# Substitutions in a minibinder against a small secreted protein

The target is a small secreted protein from leotiomyceta, or possibly one domain of it.

Target sequence: MQPTHIVTALACFAGFSSAAKRKANEYKSGDCSGALNYGHHSDFLGDVTMDDSSNSVYLANTNVQSNWEFWDGKTRNGGSCGGVKLGLAPHMECNNLNDAYPGKRVRCVRFVD

Starting binder sequence: PPPPETPEQRRLYRYVDTMDAMLFQILAMLAQLTPQQVDAAAQLFAQLEAMLDAAPPRLRHEVRSIRRNLRKARRRFRRWLRRHGLPPQ

This is the structural model for those sequences.
């Protein structure tokens, strides 16, 4: 199964490709330097819980109309965002999980269309 | 930009790329589904479910997200089958 023919079909129906991969790459450093702690990418990525050892996340997508949200909590099973929505994340940037919102830690990121 | 991917990360990304492609193919089929395509659609659902079940644990976020979307797609497929007097899949 090749994404090429699916992307072509979506372009025909949507007029604008939205098939670019969503990414949420976690790092132990605070500036997305060094080796990945955890790399997450999928065209369908939704909630991504931040590991407790992660201190930064690089968030990406190529659709400027979509956003990532920062959340200060995650469910006990580590499956979804919880707590308080802190705000929207800048696109295509490194984000420090402990410094983005003073006094709060980002524990989960959510992709929203 | 992020640092270069490791060989393990490239392998994991290829696994996800395949699952994403299969879900897109399912969604494309459902958009223009015909009775002649029912068996092919059911086969794609089964193949993607098998890949999701076999996925490495490090892909849990991708698997969860793809499963959520696959469940939505399966509800559309079952509704379509009911409307056309066909057995559930």
């Amino acid at each position: 199964m090749q994404p090429t023919h699916i992307v072509t079909a979506l372009a025909c129906f949507a007029g604008f490709s939205s098939a670019a991969k969503r990414k949420a790459n976690e790092y132990k450093s605070g500036d997305c330097s060094g080796a990945l702690n955890y790399g997450h990418h999928s065209d369908f990525l939704g909630d991504v819980t931040m590991d407790d050892s992660s201190n930064s996340v690089y968030l990406a997508n190529t659709n400027v109309q979509s956003n990532w949200e920062f959340w200060d909590g995650k469910t006990r099973n580590g499956g979804s965002c919880g707590g308080v929505k802190l705000g929207l994340a800048p696109h295509m940037e490194c984000n420090n999980l402990n410094d983005a919102y003073p006094g709060k830690r980002v524990r989960c990121v959510r992709f929203v269309d | 930009p992020p640092p270069p991917e490791t060989p393990e990360q490239r392998r994991l990304y290829r696994y996800v790329d395949t699952m994403d492609a299969m879900l897109f193919q399912i969604l494309a089929m459902l958009a223009q589904l015909t009775p002649q395509q029912v068996d092919a659609a059911a086969q794609l659902f089964a193949q993607l479910e098998a890949m999701l079940d076999a996925a490495p644990p490090r892909l849990r976020h991708e698997v969860r997200s793809i499963r959520r979307n696959l469940r939505k797609a399966r509800r559309r497929f079952r509704r379509w089958l009911r409307r056309h007097g066909l057995p559930p899949q």

Every structure and outcome here is a computational prediction, and no binding has been measured.

## D20R/E62S

What's the predicted binding outcome of D20R/E62S? A large reduction, so the starting design stays.

In the binder's first helix, D20 forms a salt bridge with target K21, hydrogen bonds to target S42 and the backbone of D43, and rests against target F44. In the third helix, binder E62 lies against target H40 and S42 and hydrogen bonds to the backbone of H41. The candidate has no reliable placement on the target. Arginine probably repels the target's lysine, but either substitution could be responsible.

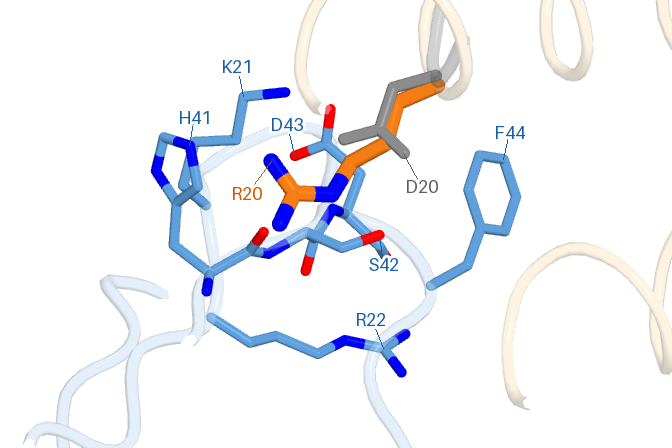
D20R overlaid on the earlier pose near target K21, S42, D43 and F44, with the old side chain gray, the new one orange and target residues blue. Dashes in these pictures mark polar contacts in a single prediction; the text follows the consensus of the predictions, so the two can differ.

## I66A

Would you keep the I66A candidate or drop it? Drop it; predicted binding suffers.

Binder I66, in the third helix, leans on target F44, an aromatic loop residue also contacted by binder L23, F24, L27 and N69. Alanine makes no consistent contact with the target. The binder shifts, separating its P2 from target Y58 and its E62 from target S42. Isoleucine's nonpolar bulk likely helps seat the ring.

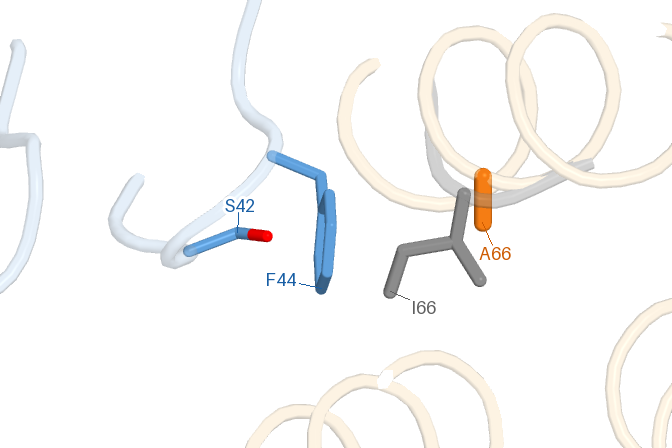
I66A beside target S42 and F44.

## P2V/I66A

P2V/I66A: keep or toss, binding-wise? Toss; modelled binding is far worse than for the starting design.

P2, in the binder's opening loop, touches target Y58. With both it and binder I66 replaced, no convincing complex emerges. I66A alone costs less, which suggests that P2V adds harm. Since I66A already loses the contact with target Y58, the extra cost may come from giving up proline's stiffness.

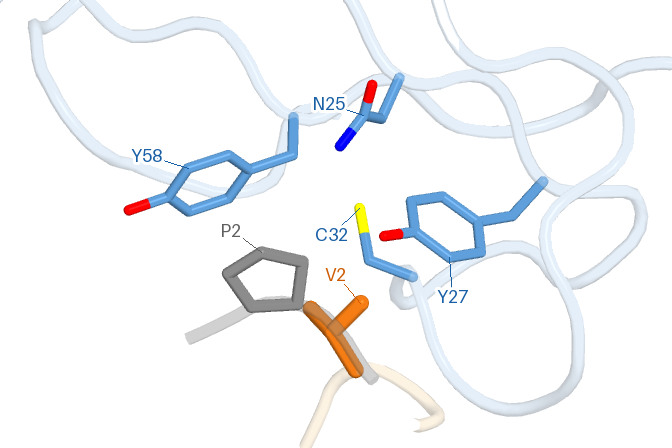
P2V overlaid on the earlier pose, near target Y27 and Y58.

## F24N

What is the expected affinity change for the F24N candidate? A large increase. It becomes the best design so far, and the following candidates inherit F24N.

Binder F24, in the first helix, sits against target D43 and F44. Asparagine retains the F44 contact and adds a hydrogen bond to D43. An amide plausibly suits this spot because it gives the target's carboxylate a polar partner, which a phenyl ring cannot do well. Elsewhere, binder D17 gains a hydrogen bond to target H41, while some packing disappears, including that of binder P2 against target Y58.

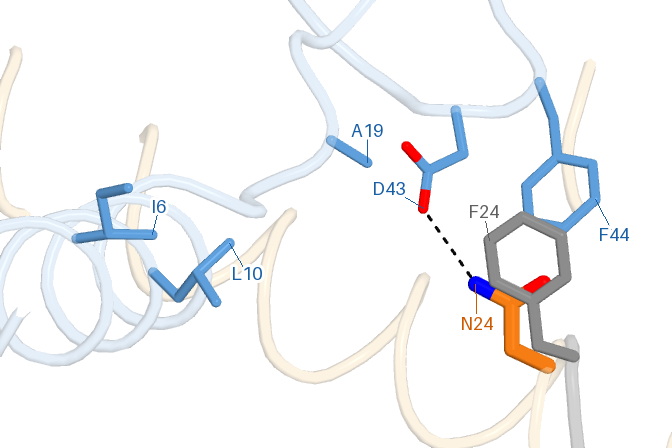
F24N beside target D43 and F44.

## Q9D/D17R

What does Q9D/D17R do to computed binding? It lowers it sharply, and the F24N design stays.

Both positions are in the binder's first helix. Q9 touches target L36 and G39 and hydrogen bonds to the G39 backbone. Binder D17 makes a salt bridge with target K21 alongside its bond to H41. The candidate cannot be placed with confidence. Putting a positive charge beside the lysine is a likely cause, though the effect of Q9D cannot be separated out.

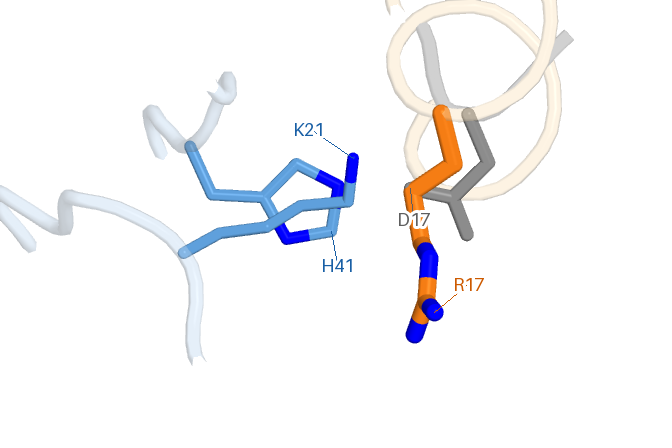
D17R overlaid on the earlier pose, with target K21 and H41.

## P3T

Would you keep P3T or drop it? Drop it; expected binding suffers badly.

P3, in the binder's opening loop, rests on Y27 in a target strand. With threonine there, the binding arrangement becomes uncertain. Proline often stacks well against aromatic rings and also restrains the backbone, so a more flexible, polar residue may forfeit both benefits.

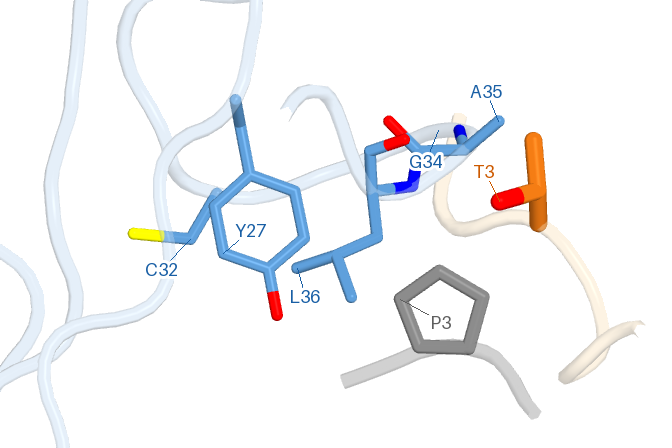
P3T overlaid on the earlier pose, near target Y27, G34 and A35.

## D20Y

D20Y: keep or toss? Toss; predicted binding worsens greatly.

Binder D20 ties together target K21 and the stretch from S42 to F44, and the tyrosine candidate finds no dependable fit. Although the aspartate lies close to the like charge of target D43, its salt bridge and hydrogen bonds seem to outweigh that repulsion. Tyrosine lacks the charge and may be too bulky.

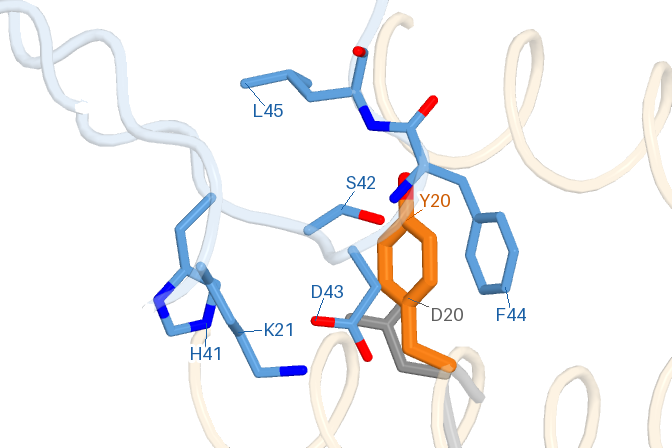
D20Y overlaid on the earlier pose, among target K21, S42, D43 and F44.

## D20T/E62L

What affinity change is expected for D20T/E62L? A large decrease.

In the best design so far, binder D20 pairs with target K21, while binder E62 touches target H40 and L45 and bonds to the H41 backbone. The candidate yields no trustworthy complex. Threonine is near aspartate in size but cannot form a salt bridge, and leucine's side chain cannot hydrogen bond. Either loss could explain the result.

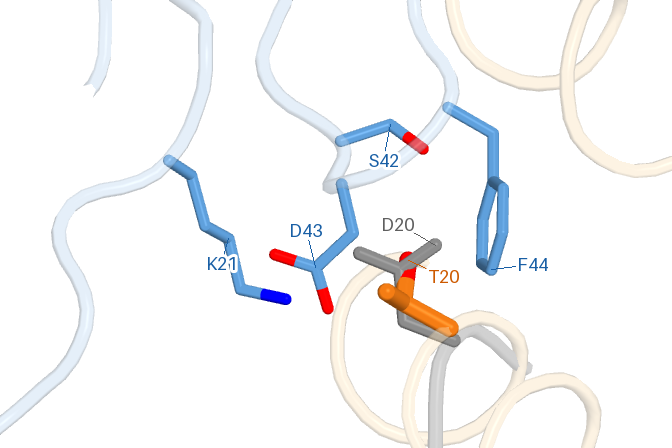
D20T overlaid on the earlier pose, with target K21, S42, D43 and F44.

## Y13A

What's the modelled binding outcome of Y13A? A steep reduction.

Binder Y13, in the first helix, hydrogen bonds to target N25, lies against target G39 and H41, and bonds to H41 through its own backbone. Alanine only grazes that histidine, and binder Q9 loses its hold on target G39. A methyl group apparently offers too little to secure this part of the helix to the target's strand.

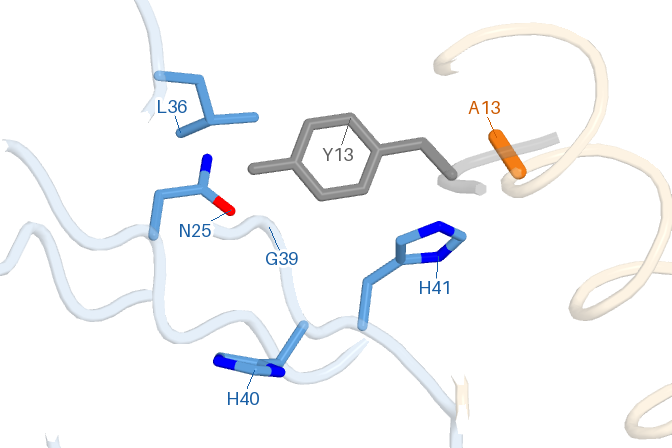
Y13A near target N25, G39 and H41.

## I66V

Would you keep the I66V candidate or let it go? Let it go; computed binding suffers heavily.

Where binder I66 rests against target F44, valine only brushes F44 and S42. Binder E62 also loses contact with target L45. Valine is still nonpolar and branched, just one carbon smaller. Together with I66A, this suggests that the position needs reach as well as hydrophobic character.

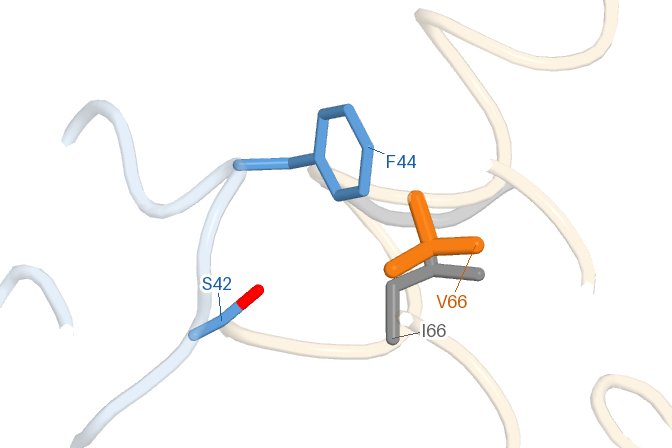
I66V beside target S42 and F44.

## Y13R

Y13R: keep or toss, as far as binding goes? Toss; it is predicted to be much weaker.

Arginine keeps none of the tyrosine's hydrogen bonds and scarcely meets target H41. The binder moves, taking its Q9 away from target G39 and its V16 away from target H41. As with alanine, poor engagement of the histidine may be the trouble, and a long, positive side chain does not remedy it.

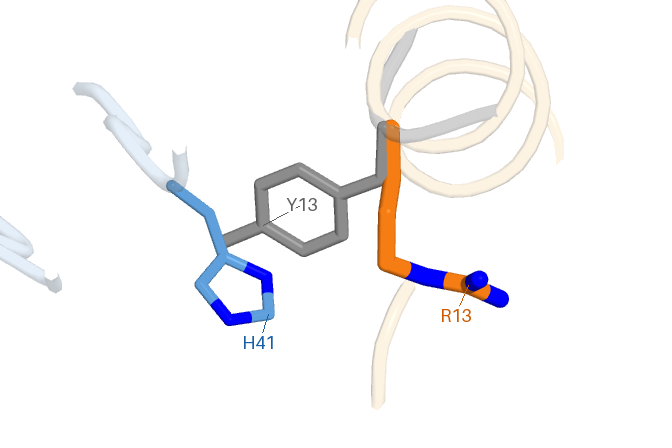
Y13R beside target H41, with the old binder overlaid on the new pose.

## E62Y

What is the expected affinity change for E62Y? A large decrease.

Here binder E62 changes alone. Its contacts with target H40, L45 and the H41 backbone give way to a complex with no well-defined arrangement. A rigid aromatic ring may not fit against this strand as the slimmer, flexible glutamate does, and the lost charge could matter too.

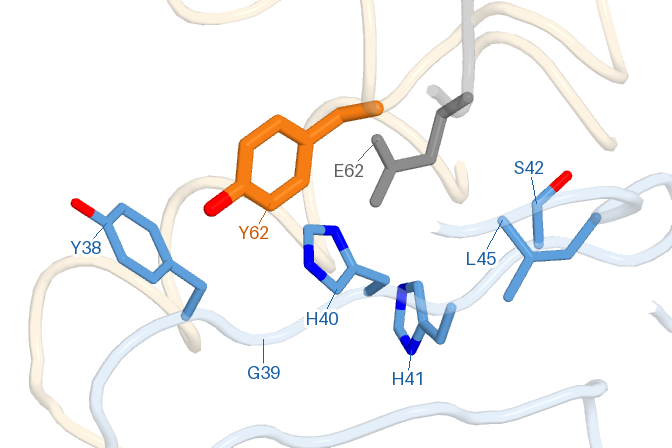
E62Y overlaid on the earlier pose, near target H40, H41 and L45.

## D17S

What's the predicted effect of D17S on binding? A severe reduction.

Binder D17 links target K21 and H41, and with serine the binder has no assured position. Serine can hydrogen bond, but it is shorter and neutral. Polarity alone therefore seems insufficient, and the charge need not be reversed for the design to suffer.

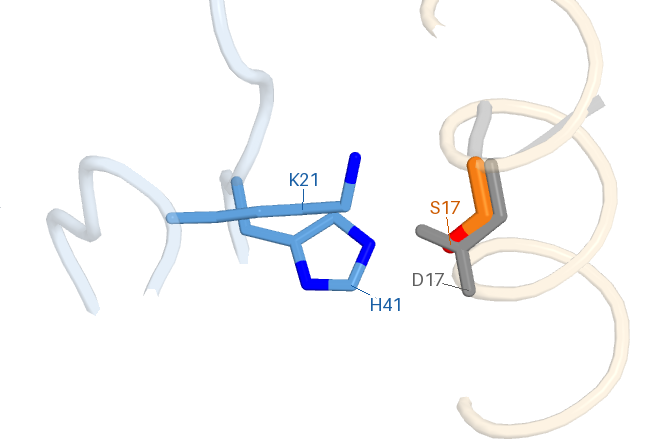
D17S overlaid on the earlier pose, with target K21 and H41.

## D17E

Would you keep D17E or drop it? Drop it; modelled binding suffers, though less than with serine.

Glutamate preserves the charge, yet it makes only glancing contact with target K21 and loses the hydrogen bond to target H41. Binder Q9 and Y13 also come away from target G39. The extra methylene probably puts the carboxylate out of register, so length appears to count along with charge.

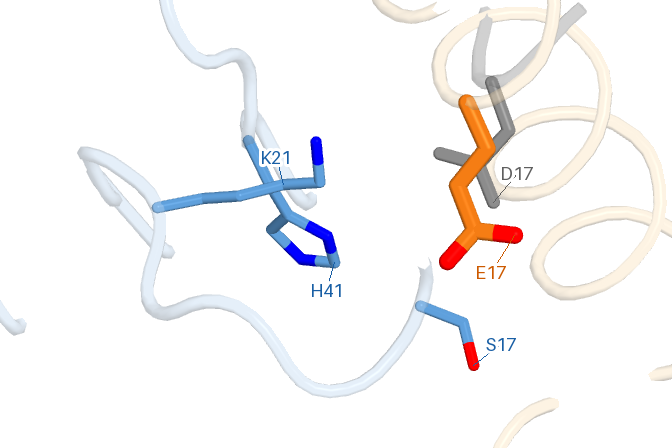
D17E near target K21 and H41.

## Y13D/H61N

Y13D/H61N: keep or toss, binding-wise? Keep; predicted binding improves. Both substitutions join F24N in the best design so far.

Binder D13 gives up tyrosine's contacts with target N25 and G39, but it touches and hydrogen bonds to target H41. Alanine and arginine make no such bond, which may explain the contrast. In the third helix, binder N61 retains histidine's packing with target V48 and its hydrogen bonds to the side chain and backbone of target T49, and adds contact with target H40.

Binder R60 also reaches target N77, while binder E62 loses target L45 and the H41 backbone. Neither substitution is tried alone, so the gain belongs to the pair.

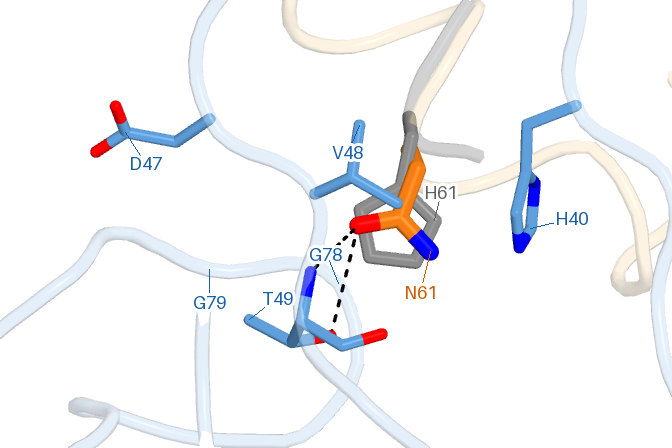
H61N among target H40, V48 and T49.

## R58P

What affinity change is expected when R58P is added? A decrease, so it is not carried forward.

Binder R58, in the loop before the third helix, hydrogen bonds to the backbone of target N37 and lies against target Y38. Proline does neither and only skims target H40, which binder N61 no longer contacts. Binder R64 is no longer near the like charge of target R76, but any relief seems too small to repay the lost grip on the strand.

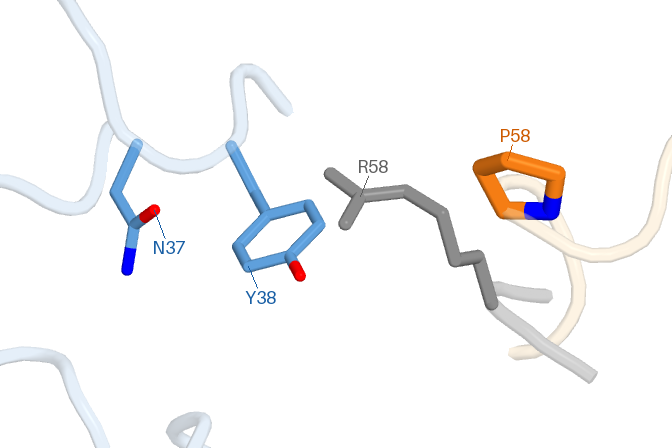
R58P beside target N37 and Y38.

## D13V

What's the computed binding outcome of D13V? A large reduction, so aspartate stays.

Valine still sits against target H41 but has no hydrogen bond to it. Binder Q9 also loses its bond to the target G39 backbone, and binder R60 leaves target N77 and G78. Across tyrosine, alanine, arginine, aspartate and valine, the favored residues are those that hydrogen bond to target H41, suggesting that packing alone is not enough.

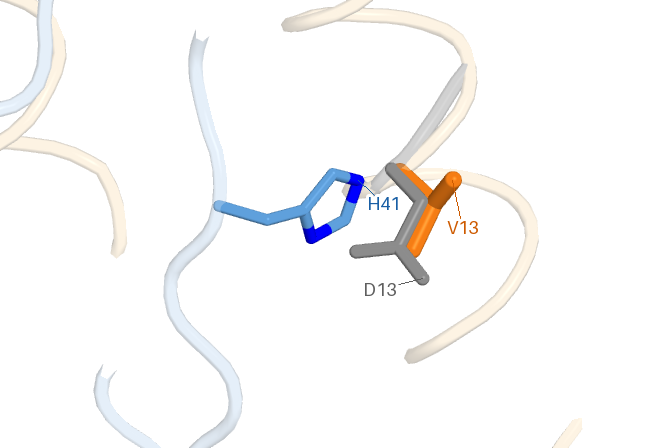
D13V beside target H41, with the old binder overlaid on the new pose.

## The design with Y13D/F24N/H61N

The best design overall carries Y13D/F24N/H61N. It is predicted to bind far better than the starting design, and its interface is modelled with confidence.

Final binder sequence: PPPPETPEQRRLDRYVDTMDAMLNQILAMLAQLTPQQVDAAAQLFAQLEAMLDAAPPRLRNEVRSIRRNLRKARRRFRRWLRRHGLPPQ

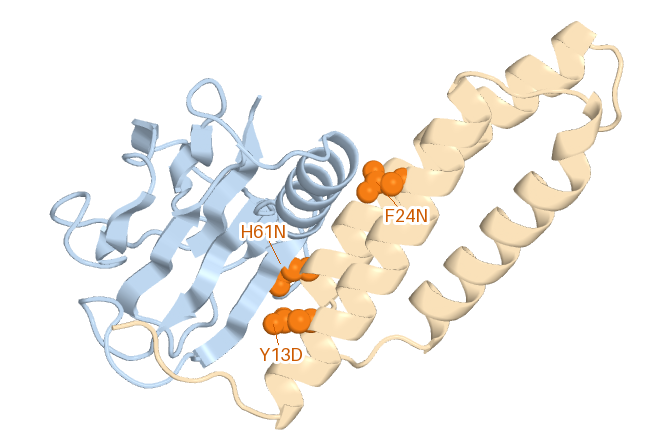
The whole final complex, with the target pale blue, the binder pale orange and the side chains changed by Y13D/F24N/H61N as orange spheres.

## What this target wants from a binder

Along the binder's first helix, the predictions favor short polar side chains. Aspartates at 17 and 20 pair with target K21, and asparagine at 24 bonds to target D43. Binder position 13 does best with a residue that hydrogen bonds to target H41, as aspartate does in the design carrying N61.

In the third helix, they favor isoleucine at 66 to reach target F44, glutamate at 62 beside target H40, and asparagine at 61, together with binder D13, to meet target V48 and T49. In the binder's loops, they favor proline at 3 against target Y27 and arginine at 58 along target N37 and Y38.

The predictions argue against removing the negative charge at binder 17 or 20, placing tyrosine at 20 or 62, putting alanine, valine or arginine at 13, and replacing P3 or R58. Even conservative substitutions call for care, since one carbon more at binder 17 or one fewer at 66 weakens predicted binding.